Client: The target is a HutD family protein from Pseudomonadota: MMQLLPAAARIEVAWKNGGGVTSVVASAPGRLREFGWRLSLAEVSQAGAFSCFPGISRFMGILQGRLRLEVEGQQPVELSPAGPAFGFAGDAATHAAPVGGAVHNINLMFDPACFTASLDYEPEGIQRPACAAAYLMLTLGPMMLNGTALGALDAALLPSGEAVDAQGGGAWIAALAPAAP

The starting nanobody is: QVQLQESGGGLVQPGSSLRLSCAASGFNFESYNMHWVRQAPGKGPEWVSSIGALFDFTNYATSVKGRFSISRDNPSKTLYLQMNSLRPEDSAVYYCAASRIVVPSGPESLYYYRGQGTQVTVSS

A model of the two together, with the target as the first chain:
Amino acid sequence: MMQLLPAAARIEVAWKNGGGVTSVVASAPGRLREFGWRLSLAEVSQAGAFSCFPGISRFMGILQGRLRLEVEGQQPVELSPAGPAFGFAGDAATHAAPVGGAVHNINLMFDPACFTASLDYEPEGIQRPACAAAYLMLTLGPMMLNGTALGALDAALLPSGEAVDAQGGGAWIAALAPAAP
Amino acid sequence: QVQLQESGGGLVQPGSSLRLSCAASGFNFESYNMHWVRQAPGKGPEWVSSIGALFDFTNYATSVKGRFSISRDNPSKTLYLQMNSLRPEDSAVYYCAASRIVVPSGPESLYYYRGQGTQVTVSS
């Protein structure tokens, strides 16, 4: 059964360095004590290093703004709403800098020993068949998802075996499935 | 209204087994992470075990790994803790809890529903 995750229910947590805030949309355990997967939103207002997450894989998408990202062992990249989610290792030293104003991003972190995962932006008219994956959707504007109305930045969790039928604004979609043994 | 009610505690000898149950109501049980937390007299709460909402992945405190087993039955909205090879240091009030986020080292009170608890006493 689909679970609504309203934007109004989220708690923002300021970073220790003062350079941004994070709100967790949802998370669940895996084999690691911290979490097995986590979907979060962040606002990055100043340049700085990201926290390190040993054994975790990340995808980052941009909701608004432009972000320069420097990940150890990779060429620097500039991320924007027009681009796809960017994948990187959670234990790679990573430095991020907003280009111009503050950046709002979406982050999917997961333990690859427990889960396979993807993060994609879909512009509208979203259809996904029922499958073994669970979905977390975050909408950018008004949307009807499986007959339920969502407003901007609301999210929903759709368990395995739930189809997706979304009409209206675009959304970020995280897909999660158990990793093969 | 969320309700969590634990049962199955008691007084047992070291090396015994117990199975705790937690009956849940007032929320979409299958969509929440479920937890066991215990509190011994004069100590703060100690996280024991968690089971995830989507795929029933489990995690355990190091003090109970290999001895305790967490499980859930979504149709009956019931959480379980099988406790084997009980030791005197396992004596505590055991609470079940629900969250929308992971609480790996202890409960975050803002996101954590907790029951009334059931007493487990392991005494020689």

Consultant: Structures and outcomes here are computed rather than measured, with each effect reflecting how a predicted interface scores.

Client: Numbering sequentially along each chain, what does alanine in place of the binder's Tyr32 do?

Consultant: It scores far below the starting design, our template. Tyr32, in CDR1, only grazes the target's Gln3, yet with alanine the binder cannot be placed reliably. That contact hardly explains the loss; the ring may support the loop itself.

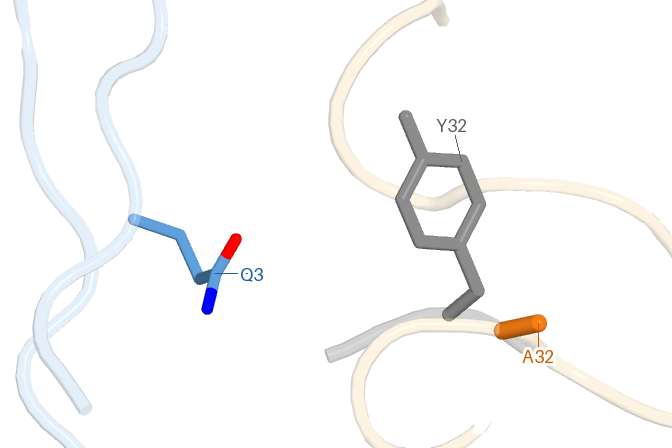
Alanine in place of Tyr32 near target Gln3, with the old side chain gray, the new orange and target residues blue. In every panel, a dashed line is a polar contact in that particular model; a bond that most other predictions lack is treated as absent in the text.

Client: What about threonine in place of Phe55 and glutamine in place of Val102?

Consultant: The modelled interface deteriorates sharply, leaving no dependable pose. Phe55 in CDR2 rests against the target's Phe115, Ala134, Leu176 and Pro178, and Val102 in CDR3 against its Ala28 and Pro29. Polar replacements probably suit these nonpolar surfaces poorly.

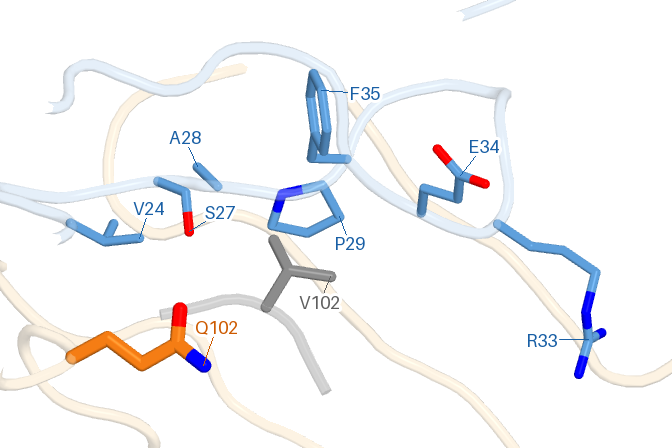
Glutamine in place of Val102, near target Ser27, Ala28 and Pro29.

Client: And tyrosine in place of Leu54, with asparagine in place of Phe57?

Consultant: This CDR2 pair is expected to hurt greatly. Leu54 meets target Ala134, Leu157 and Pro159, while Phe57 covers target Gly30, Cys114 and Phe115. The new arrangement is uncertain, but tyrosine could crowd its site, and asparagine offers little hydrophobic surface.

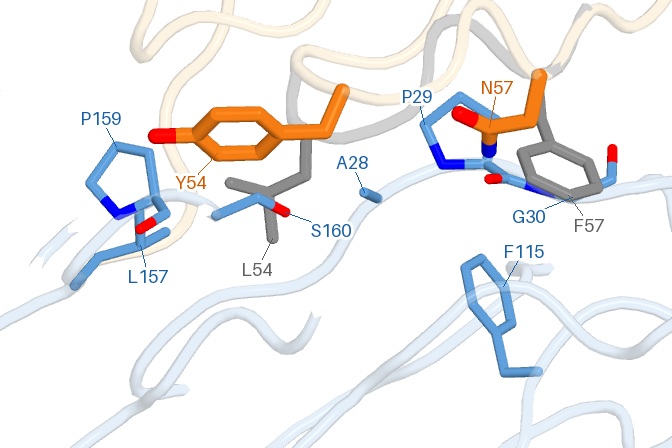
Tyrosine in place of Leu54 and asparagine in place of Phe57, near target Phe115, Leu157 and Pro159.

Client: How about glutamate in place of Gly52 and isoleucine in place of Val102?

Consultant: That design scores far below the template and has no trustworthy placement. Gly52 in CDR2 brushes the target's Pro29, which binder Val102 also contacts. Both substitutions add bulk, so space there may be limited.

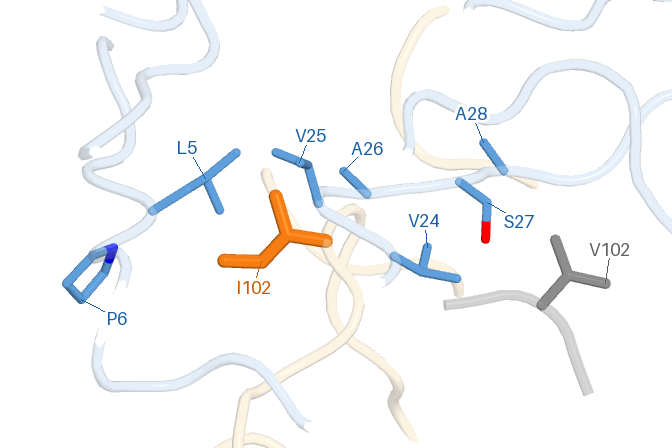
Isoleucine in place of Val102, near target Ser27 and Ala28.

Client: Aspartate in place of Asn59, with leucine in place of Ile101?

Consultant: Together they are expected to reduce affinity substantially. Asn59 in CDR2 skims target Gly30, Arg31 and Arg33, and Ile101 in CDR3 leans on target Val24. No reliable complex emerges, and these contacts don't explain why such modest changes cost so much.

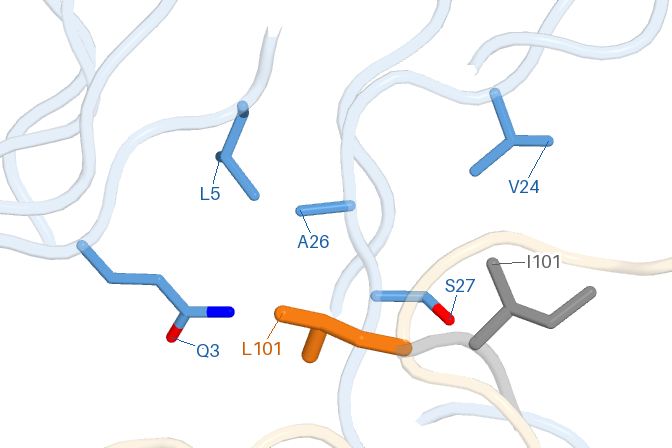
Leucine in place of Ile101, near target Val24 and Ala26.

Client: What happens with proline in place of Val102?

Consultant: The modelled interface deteriorates badly, and the binder's position becomes uncertain. Val102 hydrogen-bonds through its backbone to the target's Ser27. Proline lacks an amide hydrogen and restricts the backbone, so it may disrupt that bond.

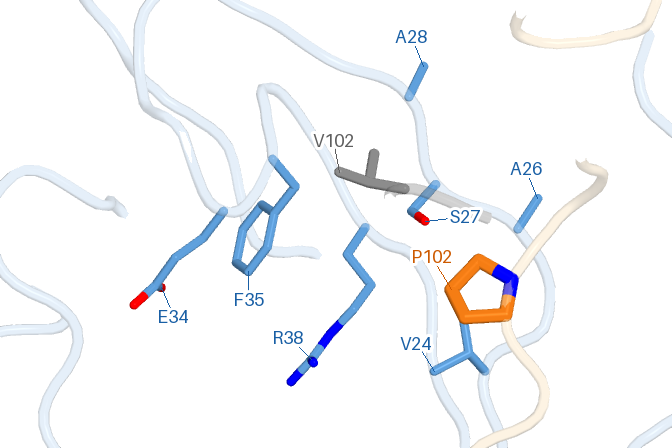
Proline in place of Val102, near target Ser27 and Ala28.

Client: And valine in place of Phe55 plus leucine in place of Phe57?

Consultant: They score far below the template, with no convincing pose. Both original rings touch the target's Phe115. The replacements are still hydrophobic, which suggests that size or aromatic shape matters for at least one position.

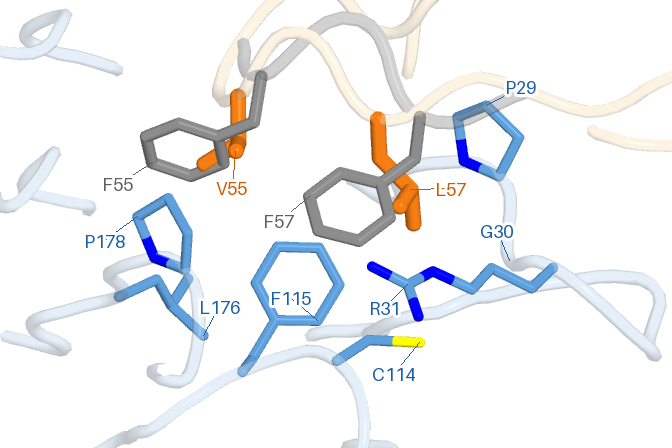
Valine in place of Phe55 and leucine in place of Phe57, near target Cys114, Phe115 and Pro178.

Client: What of aspartate in place of Leu54 and leucine in place of Phe55?

Consultant: A large drop in affinity is expected. The original residues share the nonpolar patch around target Ala134. The new contacts cannot be trusted, but burying a charge there would probably be costly, and losing the ring may contribute.

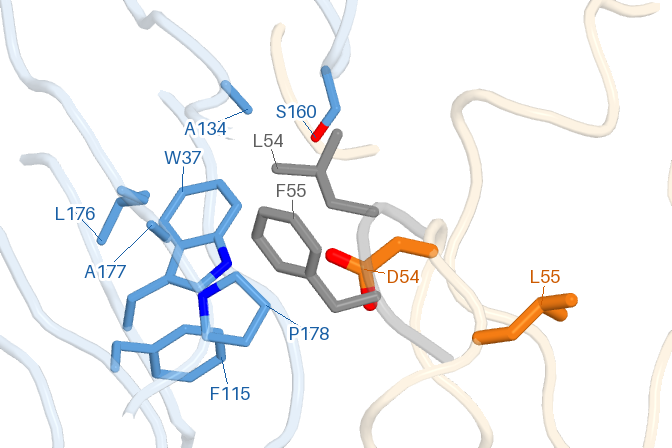
Aspartate in place of Leu54 and leucine in place of Phe55, near target Phe115, Ala134 and Leu176.

Client: Tyrosine in place of Ser31, with leucine in place of Phe57?

Consultant: This is expected to hurt severely, and the pose is unresolved. Ser31 in CDR1 touches target Gln3, while Phe57 lies against target Cys114 and Phe115. Leucine at 57 recurs in poor designs, but never alone, so blame remains uncertain.

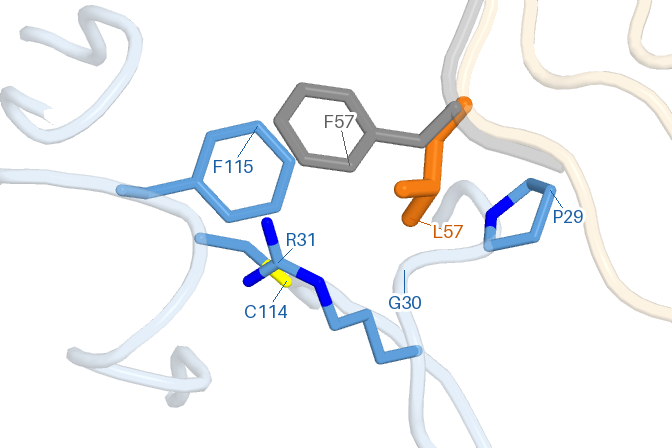
Leucine in place of Phe57, near target Gly30, Cys114 and Phe115.

Client: What does methionine in place of Arg100 do?

Consultant: The modelled interface improves greatly, and this design becomes the template. Arg100 in CDR3 makes only glancing contact with target Gln3, Ala9, Ala26 and Ser27. Methionine settles against the target's Gln3 and Leu5, and its backbone hydrogen-bonds to that of Ser27. An uncharged, hydrophobic side chain seems better suited to these strands.

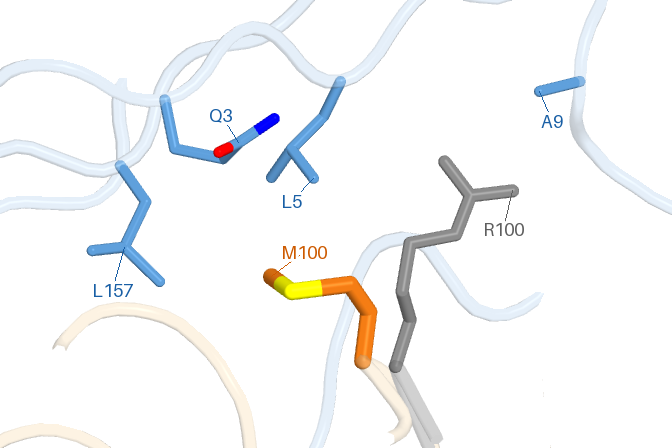
Methionine in place of Arg100, near target Gln3 and Leu5.

Client: And arginine in place of Pro104?

Consultant: It scores below the new template, where Pro104 in CDR3 has no consistent target contact. Arginine hydrogen-bonds to the backbone of target Arg33 but also approaches that residue's positive charge. Repulsion, or a loop loosened without proline, may outweigh the bond.

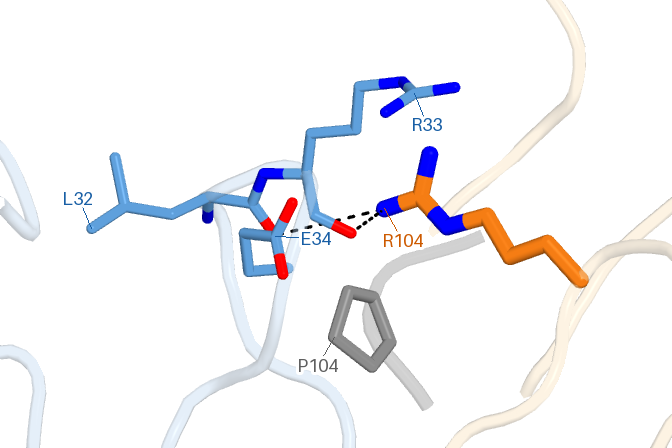
Arginine in place of Pro104, near target Leu32, Arg33 and Glu34.

Client: How about glutamate in place of Asn28 and arginine in place of Met100?

Consultant: The pair is expected to reduce affinity. Asn28 in CDR1 touches target Met1 and hydrogen-bonds to its backbone; glutamate lies against target Gln3 instead. Arginine here keeps methionine's contacts and adds a hydrogen bond to Gln3. The cost could come from losing Met1 or from partly burying arginine's charge.

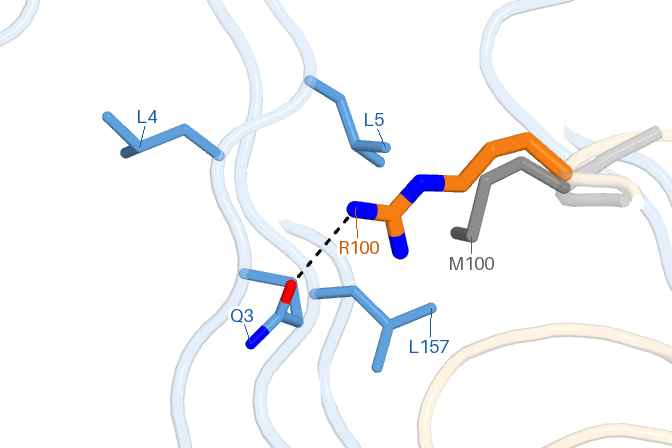
Arginine in place of Met100, near target Gln3 and Leu5.

Client: What about phenylalanine in place of Ser31 and isoleucine in place of Met100?

Consultant: They are expected to enhance affinity, and both join the template. Serine reaches only the target's Gln3, whereas phenylalanine spans its Met1, Met2, Gln3, Leu157 and Pro159, although binder Leu54 loses touch with Leu157. Isoleucine keeps target Leu5 and the Ser27 backbone bond, trading Gln3 for Ala26. Broader nonpolar packing plausibly helps, but neither substitution can be credited alone.

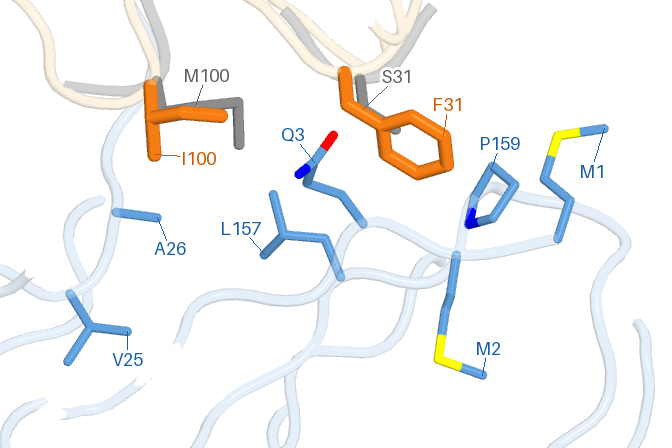
Phenylalanine in place of Ser31 and isoleucine in place of Met100, near target Met1, Met2, Ala26 and Leu157.

Client: Threonine in place of Tyr32, with leucine in place of Asn33?

Consultant: The modelled interface deteriorates drastically, with no reliable placement. Asn33 in CDR1 hydrogen-bonds to the target's Ser27 backbone and sits against its Ala28 and Pro29. Leucine's side chain cannot make that bond. Losing the binder's Tyr32 ring could also matter, as the alanine design suggests.

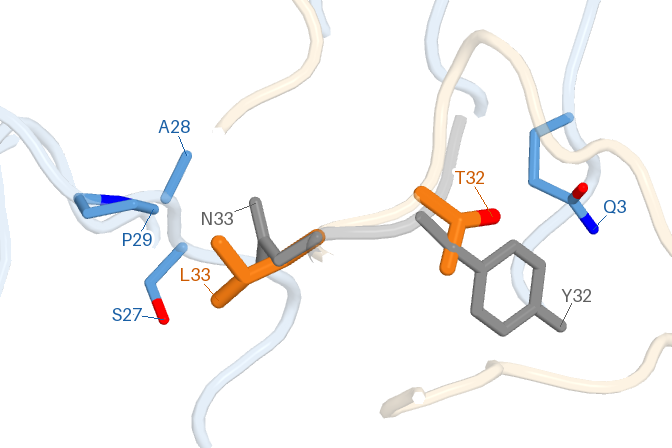
Threonine in place of Tyr32 and leucine in place of Asn33, near target Gln3, Ser27 and Pro29.

Client: And tryptophan in place of Asn59?

Consultant: That scores below the template, in which Asn59 hydrogen-bonds to the backbone of target Arg31 and Leu32. Tryptophan exchanges those bonds for packing against target Leu32 and Arg33. This loop apparently prefers a small polar partner.

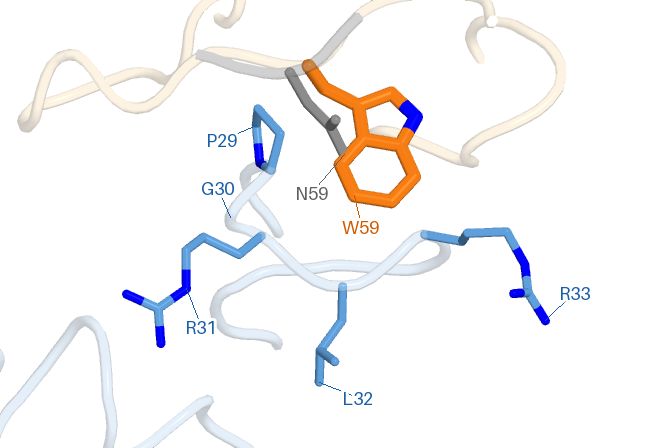
Tryptophan in place of Asn59, near target Arg31, Leu32 and Arg33.

Client: What follows from histidine in place of Phe31 and proline in place of Ile100?

Consultant: Predicted affinity falls steeply, and the complex is poorly defined. Histidine is more polar than the ring lying among the target's methionines, and proline may disturb the backbone pairing with target Ser27. Either could be responsible.

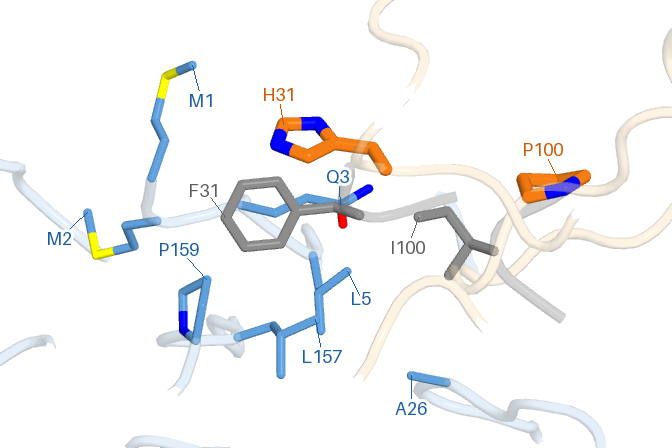
Histidine in place of Phe31 and proline in place of Ile100, near target Met1, Leu5 and Leu157.

Client: Aspartate in place of Phe31, with glutamate in place of Thr58?

Consultant: This design scores far below the template and lacks a credible pose. Thr58 in CDR2 scarcely reaches target Gly30, whereas Phe31 covers a broad, mostly nonpolar patch. Swapping that ring for a charge seems the likelier cause, though the effects aren't separated.

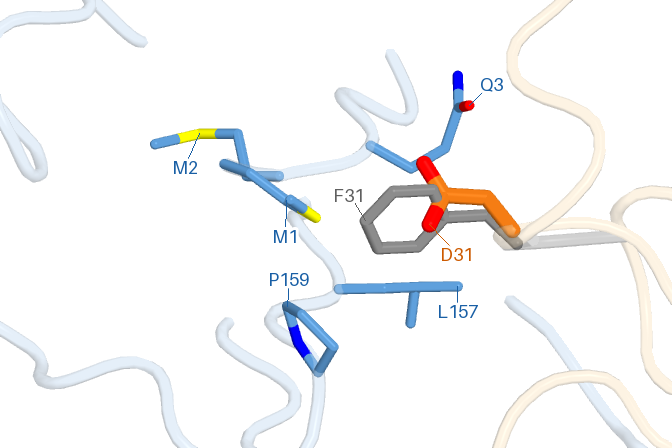
Aspartate in place of Phe31, near target Met1, Met2 and Leu157.

Client: And glutamate in place of Gly52 with threonine in place of Ser105?

Consultant: The combination is expected to hurt greatly. Glutamate presses against target Pro29, which glycine only brushes, while neither residue at CDR3 position 105 holds a target contact. Nearby packing shifts: binder Leu54 moves from target Pro159 to Trp37, Ala134 and Leu157, and binder Phe55 loses Ala134. Glutamate may be displacing CDR2, consistent with the other design carrying it.

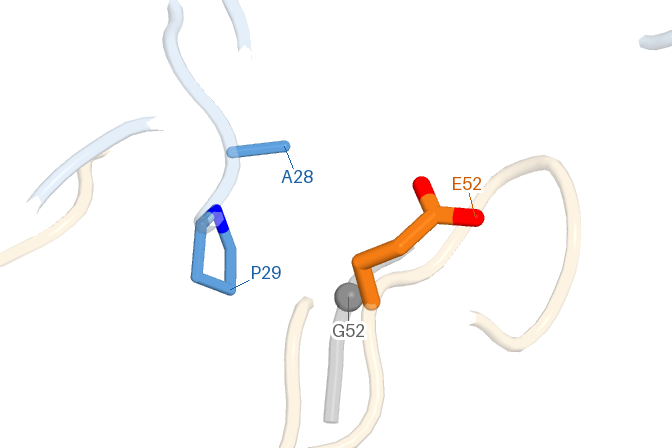
Glutamate in place of Gly52, near target Ala28 and Pro29.

Client: Which design comes out best?

Consultant: The one with phenylalanine in place of Ser31 and isoleucine in place of the original Arg100. It scores far above the start, with a confidently predicted interface: QVQLQESGGGLVQPGSSLRLSCAASGFNFEFYNMHWVRQAPGKGPEWVSSIGALFDFTNYATSVKGRFSISRDNPSKTLYLQMNSLRPEDSAVYYCAASIIVVPSGPESLYYYRGQGTQVTVSS

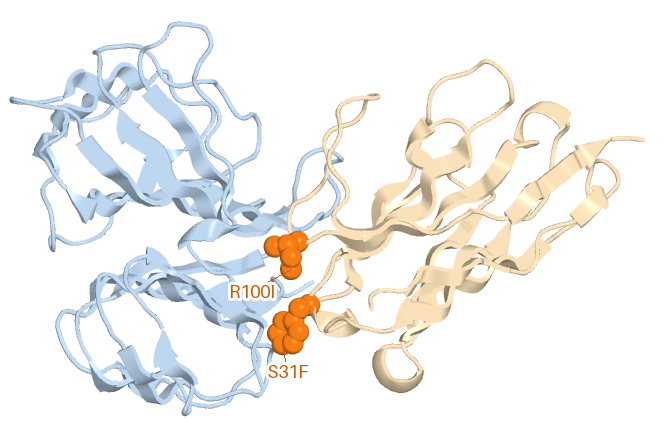
The whole complex, with the target pale blue, the binder pale orange and its substituted Phe31 and Ile100 side chains as orange spheres.

Client: So what does this target want from a binder?

Consultant: The predictions favor hydrophobic packing supported by hydrogen bonds to the target's backbone. The clearest preference is a nonpolar side chain, methionine or isoleucine, at binder position 100 beside target Leu5. Paired substitutions suggest phenylalanine at 31 for the target's N-terminus and Leu157, phenylalanines at 55 and 57 around its Phe115, and leucine at 54 by its Pro159.

They also favor keeping the binder's Asn33 and the backbone at 100 and Val102 bonded to target Ser27, its Asn59 bonded to the following target loop, and its Ile101 against target Val24. Binder Tyr32 and Gly52 appear worth keeping despite their slight contacts. The changes to avoid are charges or smaller residues on the nonpolar patches, proline at 100 or 102, bulk at 52 or 59, and positive charge near the target's Arg33.